User: The target is a nuclear transport factor 2 family protein from Mycobacteriales: MTRSTADNQEVVRRFLASLERLDIPALRELITDDFSWTVPGGLSISGTYEGKSAFENQFLVGAAELFATGTLTFDIKHLFAEGEVVVAEYTGTGKSATTGKPYRNHYCVIFHVRNGKIELGREYMDTAHVAEALLADSPA

The starting minibinder has 91 residues: SLLEFLEDAEEYSMSLDTAEEAEEFFEEVRRVKNKRYREIAVKKLDKVIRDLGGDANALQILFFFTAELNRLVKKERRRLGLPANGRSRRR

A model of the two together, with the target as the first chain:
Amino acid sequence: MTRSTADNQEVVRRFLASLERLDIPALRELITDDFSWTVPGGLSISGTYEGKSAFENQFLVGAAELFATGTLTFDIKHLFAEGEVVVAEYTGTGKSATTGKPYRNHYCVIFHVRNGKIELGREYMDTAHVAEALLADSPA
Amino acid sequence: SLLEFLEDAEEYSMSLDTAEEAEEFFEEVRRVKNKRYREIAVKKLDKVIRDLGGDANALQILFFFTAELNRLVKKERRRLGLPANGRSRRR
Repeated sequence: MTRSTADNQEVVRRFLASLERLDIPALRELITDDFSWTVPGGLSISGTYEGKSAFENQFLVGAAELFATGTLTFDIKHLFAEGEVVVAEYTGTGKSATTGKPYRNHYCVIFHVRNGKIELGREYMDTAHVAEALLADSPA
Repeated sequence: SLLEFLEDAEEYSMSLDTAEEAEEFFEEVRRVKNKRYREIAVKKLDKVIRDLGGDANALQILFFFTAELNRLVKKERRRLGLPANGRSRRR
């Protein structure tokens, strides 16, 4: 008996819940060894983070730097699944640690789930808002 | 110097992989001999713990504390007239 689409949706739901908290042990349990994460666009943070080490030491470190501690929250609107692919539509809200501005973005992330673990995630969101709210220098 | 302390603490924090290592690091921070450096670092560590709300595991605390150390490094480099990202050992 192989994995159902509901099981794959649950893996993604757990991943997003762990990501919003930077729950490192939980995230490690949910991803494959060859995991990758892709940030779209031409931002300084854009590109593909290949492997667990790049994900943890570059992407997650960056997230902890960009958001005021404890303020990042995801609100899942939809999870759609077909085979090994899960599409998550959610909003992310938080407070920018860089600018002090409120951050509110709409995400669509394509996940591939293999054997109960996430093999990849590719983000799609408003990169202009990311640049303005999270990446701009703050006066002071 | 304060800058050396903060850069060393930030770099060391990024080398840690387990909750036990993180907890030991937090204890070392609370025992830093230099009172000024200790008070600066402990204030940020306590803020992170408070902001995460009581149940956070040590690795969660560590990642956010590393981010606070990074902000302190950038602030101190700016105060000294140095580039914010001028260290050669970071990637």

Where do they meet?

Expert: The binder's fourth helix lies against a mostly helical target surface spanning Arg21 to Pro25 and Leu60 to Glu65. Its third helix meets target Thr69, while its loop residues Asp17 and Asn57 reach target Arg28 and Asp23, respectively. All structures and binding changes here are computed predictions, not experimental observations.

User: What about threonine in place of binder Asp51?

Expert: Asp51 rests against target Thr69. Predicted affinity decreases sharply, and no reliable binding pose emerges. Threonine's branch near the backbone may suit this helix poorly.

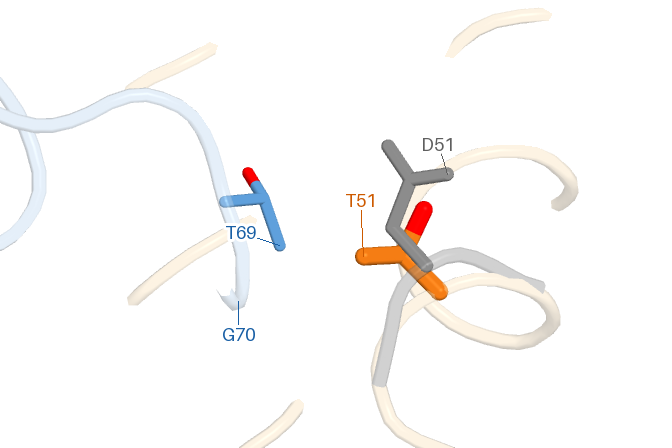
Threonine in place of Asp51 near target Thr69 and Gly70, with the old side chain gray, the new one orange and target residues blue. In every panel, a dashed line is a polar contact in that particular model; a bond that most other predictions lack is treated as absent in the text.

User: And arginine in place of binder Asn70?

Expert: Asn70 only grazes target Glu65. Predicted affinity decreases, and the binder's placement becomes uncertain. A positive charge near glutamate seems attractive, so the contacts leave this unexplained.

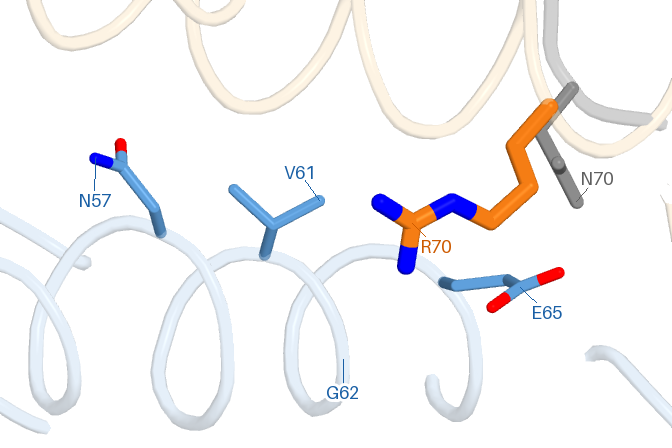
Arginine in place of Asn70, near target Val61 and Glu65.

User: What does leucine do in place of binder Phe64?

Expert: The ring sits against target Leu22, Ala64 and Thr69. There is a large decrease in predicted affinity, with no dependable pose. Leucine is also hydrophobic, so a flat ring may be what this spot needs.

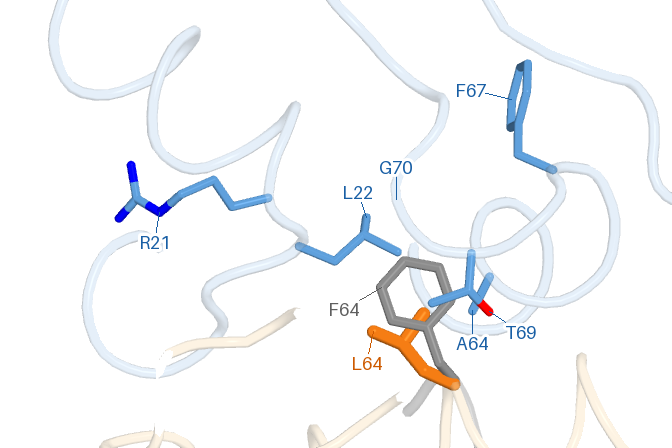
Leucine in place of Phe64, among target Leu22, Ala64 and Thr69.

User: How about valine in place of binder Phe63?

Expert: Phe63 touches target Ile24, Leu60 and Val61. Predicted affinity increases, and this candidate becomes the parent sequence, on which further mutations are made. Valine meets target Leu22 and Val61, and its smaller size may let the helix settle more comfortably.

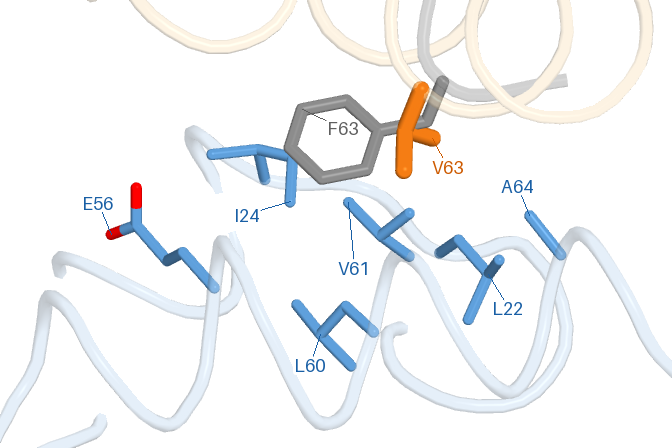
Valine in place of Phe63, with target Leu22, Ile24, Leu60 and Val61.

User: And isoleucine in place of binder Arg71?

Expert: Arg71 hydrogen-bonds to the backbone of target Ala64 and Glu65 and lies against Glu65. The mutation decreases predicted affinity. The binder shifts, and isoleucine makes no lasting contact, probably because it lacks arginine's reach and hydrogen-bond donors.

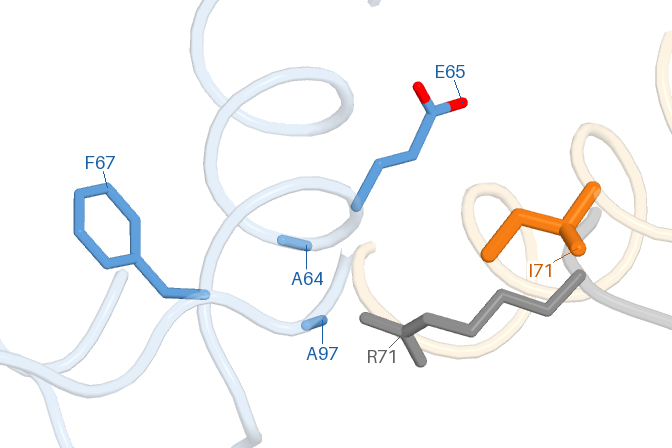
Isoleucine in place of Arg71, near target Ala64 and Glu65.

User: What happens with valine in place of binder Asn57?

Expert: This asparagine hydrogen-bonds to target Asp23 and touches Pro25. Predicted affinity decreases. Valine finds no steady partner, and target Glu65 loses contact with binder Asn70 while gaining a salt bridge to binder Arg90. The loop may prefer a small polar residue.

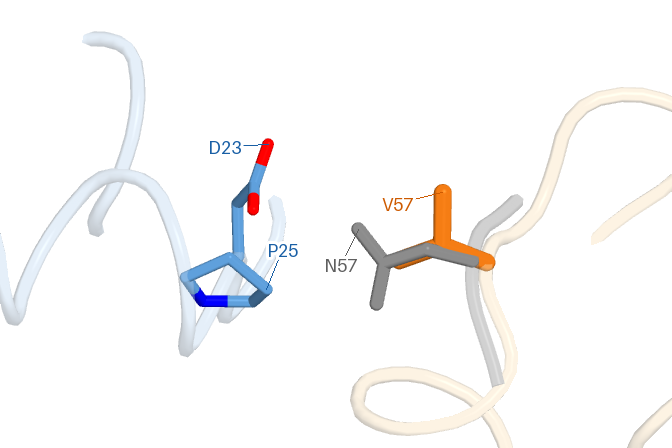
Valine in place of binder Asn57, beside target Asp23 and Pro25.

User: Suppose the binder has asparagine in place of Leu59 and leucine in place of Phe64?

Expert: Leu59 covers target Ile24 and Pro25, while Phe64 meets target Leu22, Ala64 and Thr69. Predicted affinity decreases steeply, and no pose is trustworthy. Leucine at 64 is already costly alone in the starting design, so asparagine's share is unknown.

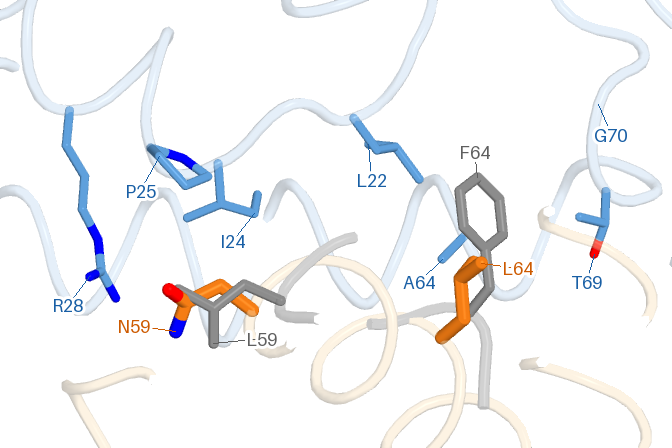
Asparagine in place of Leu59 and leucine in place of Phe64, with target Leu22, Ile24, Pro25 and Thr69.

User: What about phenylalanine in place of binder Leu59?

Expert: With this change to the residue covering target Ile24 and Pro25, predicted affinity decreases greatly. The ring keeps only Pro25 and the binder shifts, bringing its Val63 onto Ile24. Binder Asp17 loses its backbone hydrogen bond to target Arg28, though it also moves away from the like-charged Glu56, and binder Asn57 leaves Pro25. The ring seems too bulky.

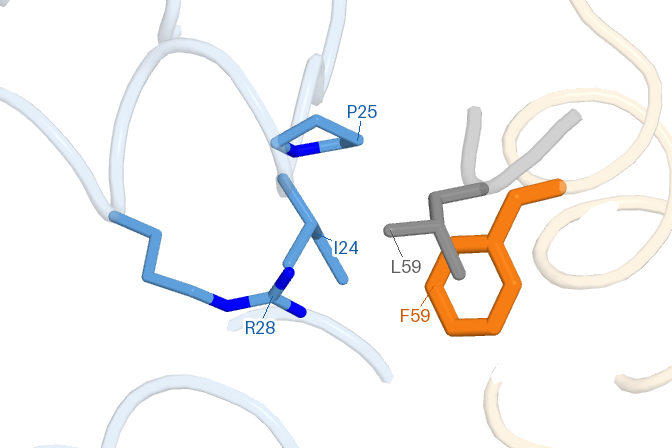
Phenylalanine in place of Leu59, by target Ile24, Pro25 and Arg28.

User: And glutamine in place of binder Met14, with lysine in place of Glu24?

Expert: Met14 brushes target Asn57, and Glu24 has no consistent target contact. Predicted affinity increases, so both mutations enter the parent sequence. Glutamine lightly touches target Asn57 and Val61, while lysine finds no steady partner. These contacts do not explain the gain, and neither mutation can be credited alone.

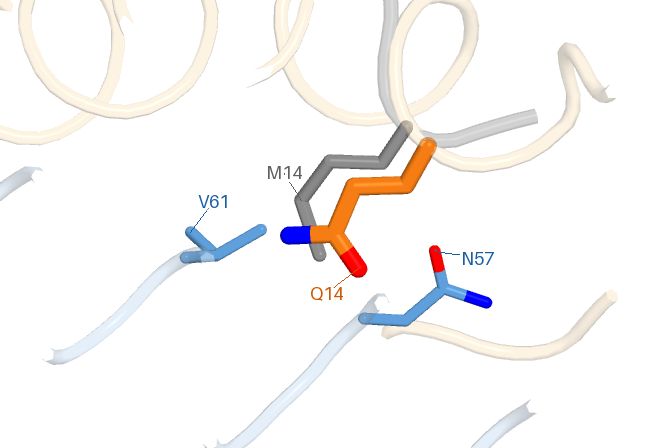
Glutamine in place of Met14, near target Asn57 and Val61.

User: How does tyrosine fare in place of binder Leu52?

Expert: Leu52 leans on target Thr69. This candidate shows a large decrease in predicted affinity and cannot be placed reliably. There may be too little room for the ring.

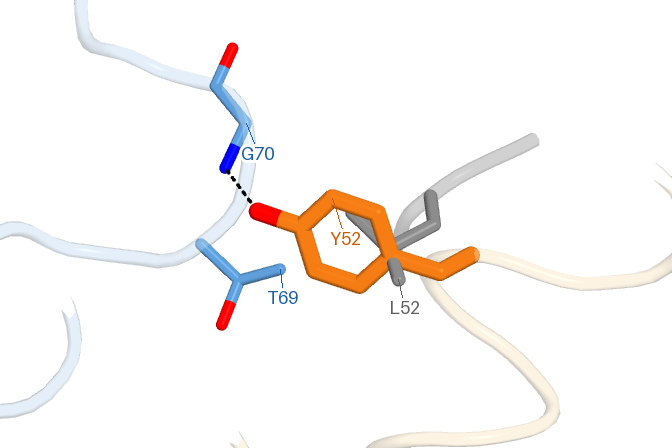
Tyrosine in place of Leu52, beside target Thr69 and Gly70.

User: What about leucine in place of binder Asn57, plus glutamate in place of Leu59?

Expert: Both original residues touch target Pro25, with Asn57 also bonding to target Asp23 and Leu59 covering Ile24. Predicted affinity decreases sharply, leaving no credible pose. Charge on a hydrophobic patch could be responsible, as could the altered loop.

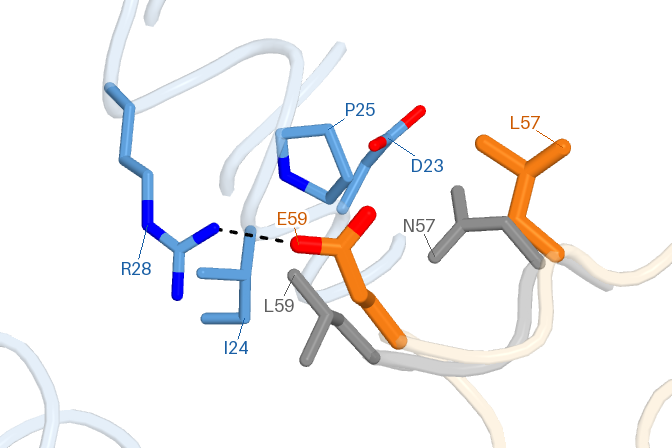
Leucine in place of binder Asn57 and glutamate in place of Leu59, near target Asp23, Ile24 and Pro25.

User: And arginine in place of binder Gln14, with glutamate in place of Ala67?

Expert: Gln14 skims target Asn57 and Val61, and Ala67 sits against target Ala64 and Glu65. The pair greatly decreases predicted affinity, and the pose is unresolved. Glutamate may crowd the interface and repel Glu65, but arginine's effect cannot be separated out.

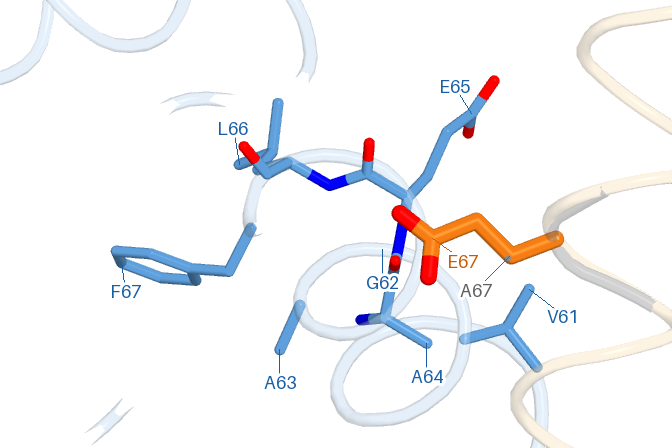
Glutamate in place of Ala67, overlaid on the parent sequence's pose near target Ala64 and Glu65.

User: What does arginine do in place of binder Lys74?

Expert: Lys74 forms a salt bridge with target Glu65. Predicted affinity is essentially unchanged, and the parent sequence keeps lysine. Arginine makes the same bridge, suggesting that either positive side chain serves.

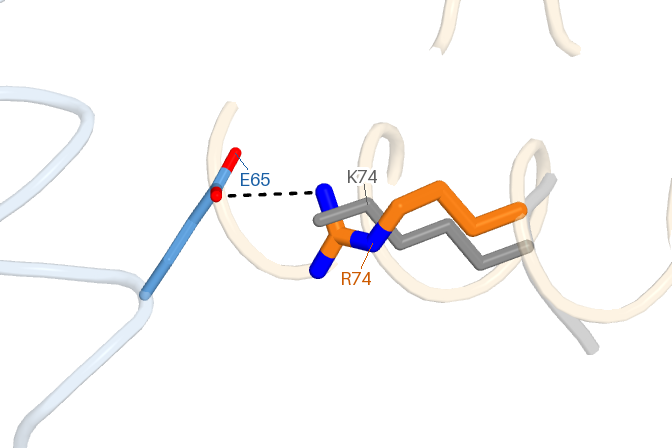
Arginine in place of Lys74, beside target Glu65.

User: And isoleucine in place of binder Gln60?

Expert: Gln60 hydrogen-bonds to the backbone of target Arg21 and touches Asp23. Predicted affinity stays about level, so glutamine remains. Isoleucine keeps only the Asp23 contact, and binder Asn57 loses its bond to that residue. Binder Gln14 gains packing and a hydrogen bond to the backbone of target Asn57, which may compensate.

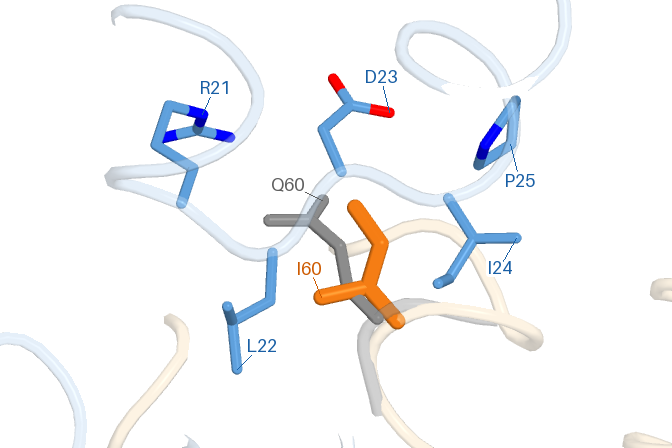
Isoleucine in place of Gln60, near target Arg21 and Asp23.

User: How about leucine in place of binder Arg71?

Expert: Arginine bonds to the target backbone at Ala64 and Glu65. Here predicted affinity decreases steeply. Leucine scarcely reaches Glu65 and, like isoleucine, cannot supply those hydrogen bonds, which likely explains both losses.

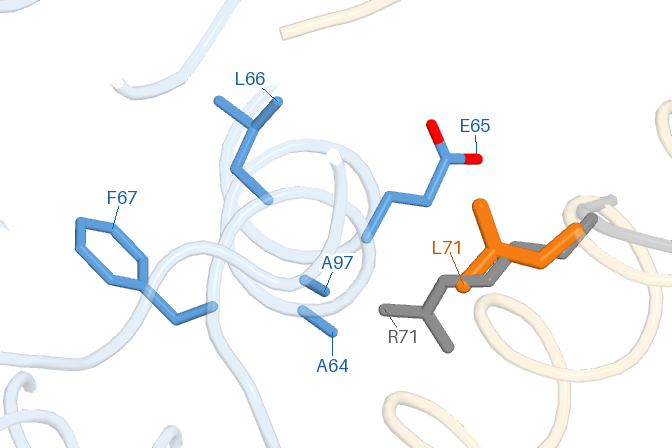
Leucine in place of Arg71, near target Ala64, Glu65 and Phe67.

User: Suppose the binder has glutamate in place of Asp17 and tyrosine in place of Leu59?

Expert: Asp17 makes a salt bridge and a backbone hydrogen bond with target Arg28, close to Glu56, while Leu59 covers target Ile24 and Pro25. A large decrease in predicted affinity follows, without a convincing pose. Tyrosine may be too bulky, as phenylalanine seems to be, although the longer acid could contribute.

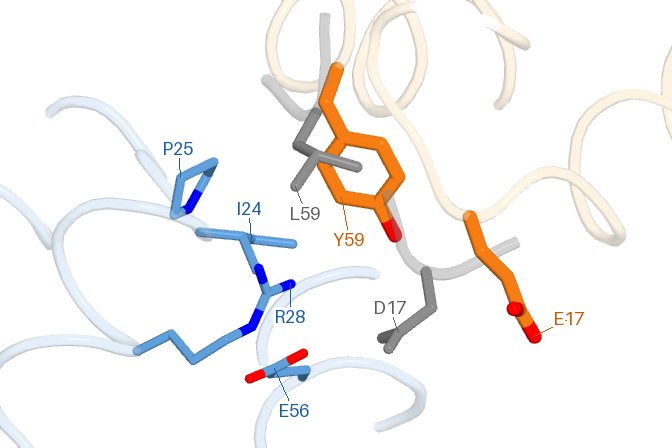
Glutamate in place of Asp17 and tyrosine in place of Leu59, with target Ile24, Pro25, Arg28 and Glu56.

User: What about histidine in place of binder Phe64?

Expert: Phe64 lies against target Leu22, Ala64 and Thr69. Predicted affinity increases, and histidine joins the parent sequence. It keeps the same partners. Unlike leucine, it preserves a flat ring, and its polarity may suit the neighborhood of Thr69 better than phenylalanine does.

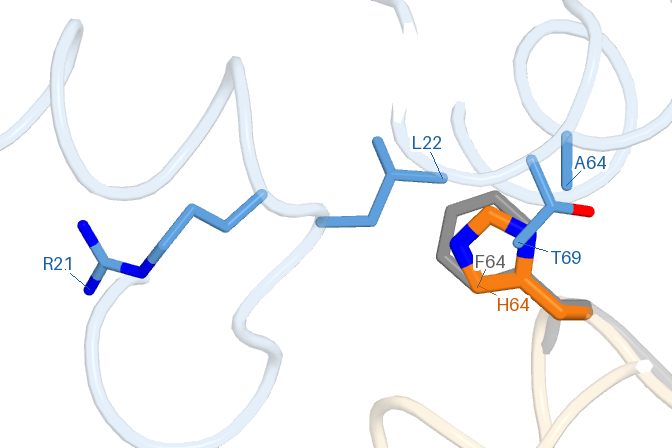
Histidine in place of Phe64, among target Leu22, Ala64 and Thr69.

User: Which design is best overall?

Expert: It carries glutamine in place of Met14, lysine in place of Glu24, valine in place of Phe63 and histidine in place of Phe64. Predicted affinity increases greatly over the start, and the interface is modelled with confidence.

Its sequence is: SLLEFLEDAEEYSQSLDTAEEAEKFFEEVRRVKNKRYREIAVKKLDKVIRDLGGDANALQILVHFTAELNRLVKKERRRLGLPANGRSRRR

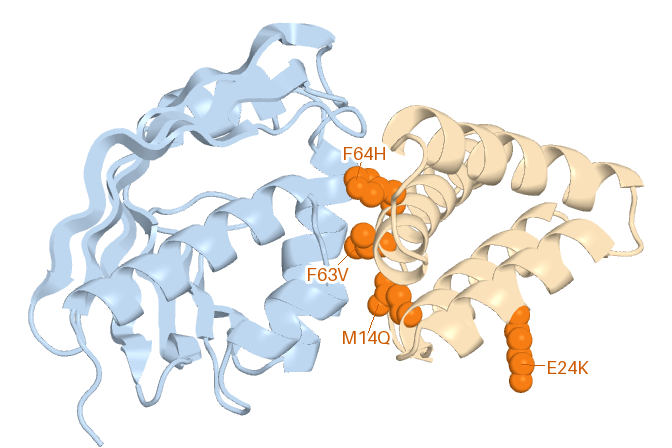
The final complex, with the target pale blue, the binder pale orange and side chains that differ from the start as orange spheres.

User: So what does this target want from a binder?

Expert: The predictions favor a closely fitted fourth helix on the binder. It carries leucine at 59 over target Ile24 and Pro25, a compact valine at 63 against target Leu22, Leu60 and Val61, and a flat ring at 64, preferably histidine, by target Leu22, Ala64 and Thr69. Further along, they favor keeping the small Ala67, Arg71 for hydrogen bonds to the target backbone, and a positive charge at 74 for target Glu65. Around that helix, binder Asp17 pairs with target Arg28, binder Asn57 with target Asp23, and binder Asp51 and Leu52 with target Thr69.

Binder position 60 tolerates isoleucine, but the predictions disfavor large rings at 52 or 59, threonine at 51, arginine at 70, and the aliphatic replacements tried at 57, 64 and 71. Glutamate at 59 or 67 also looks risky, though that evidence comes only from paired mutations.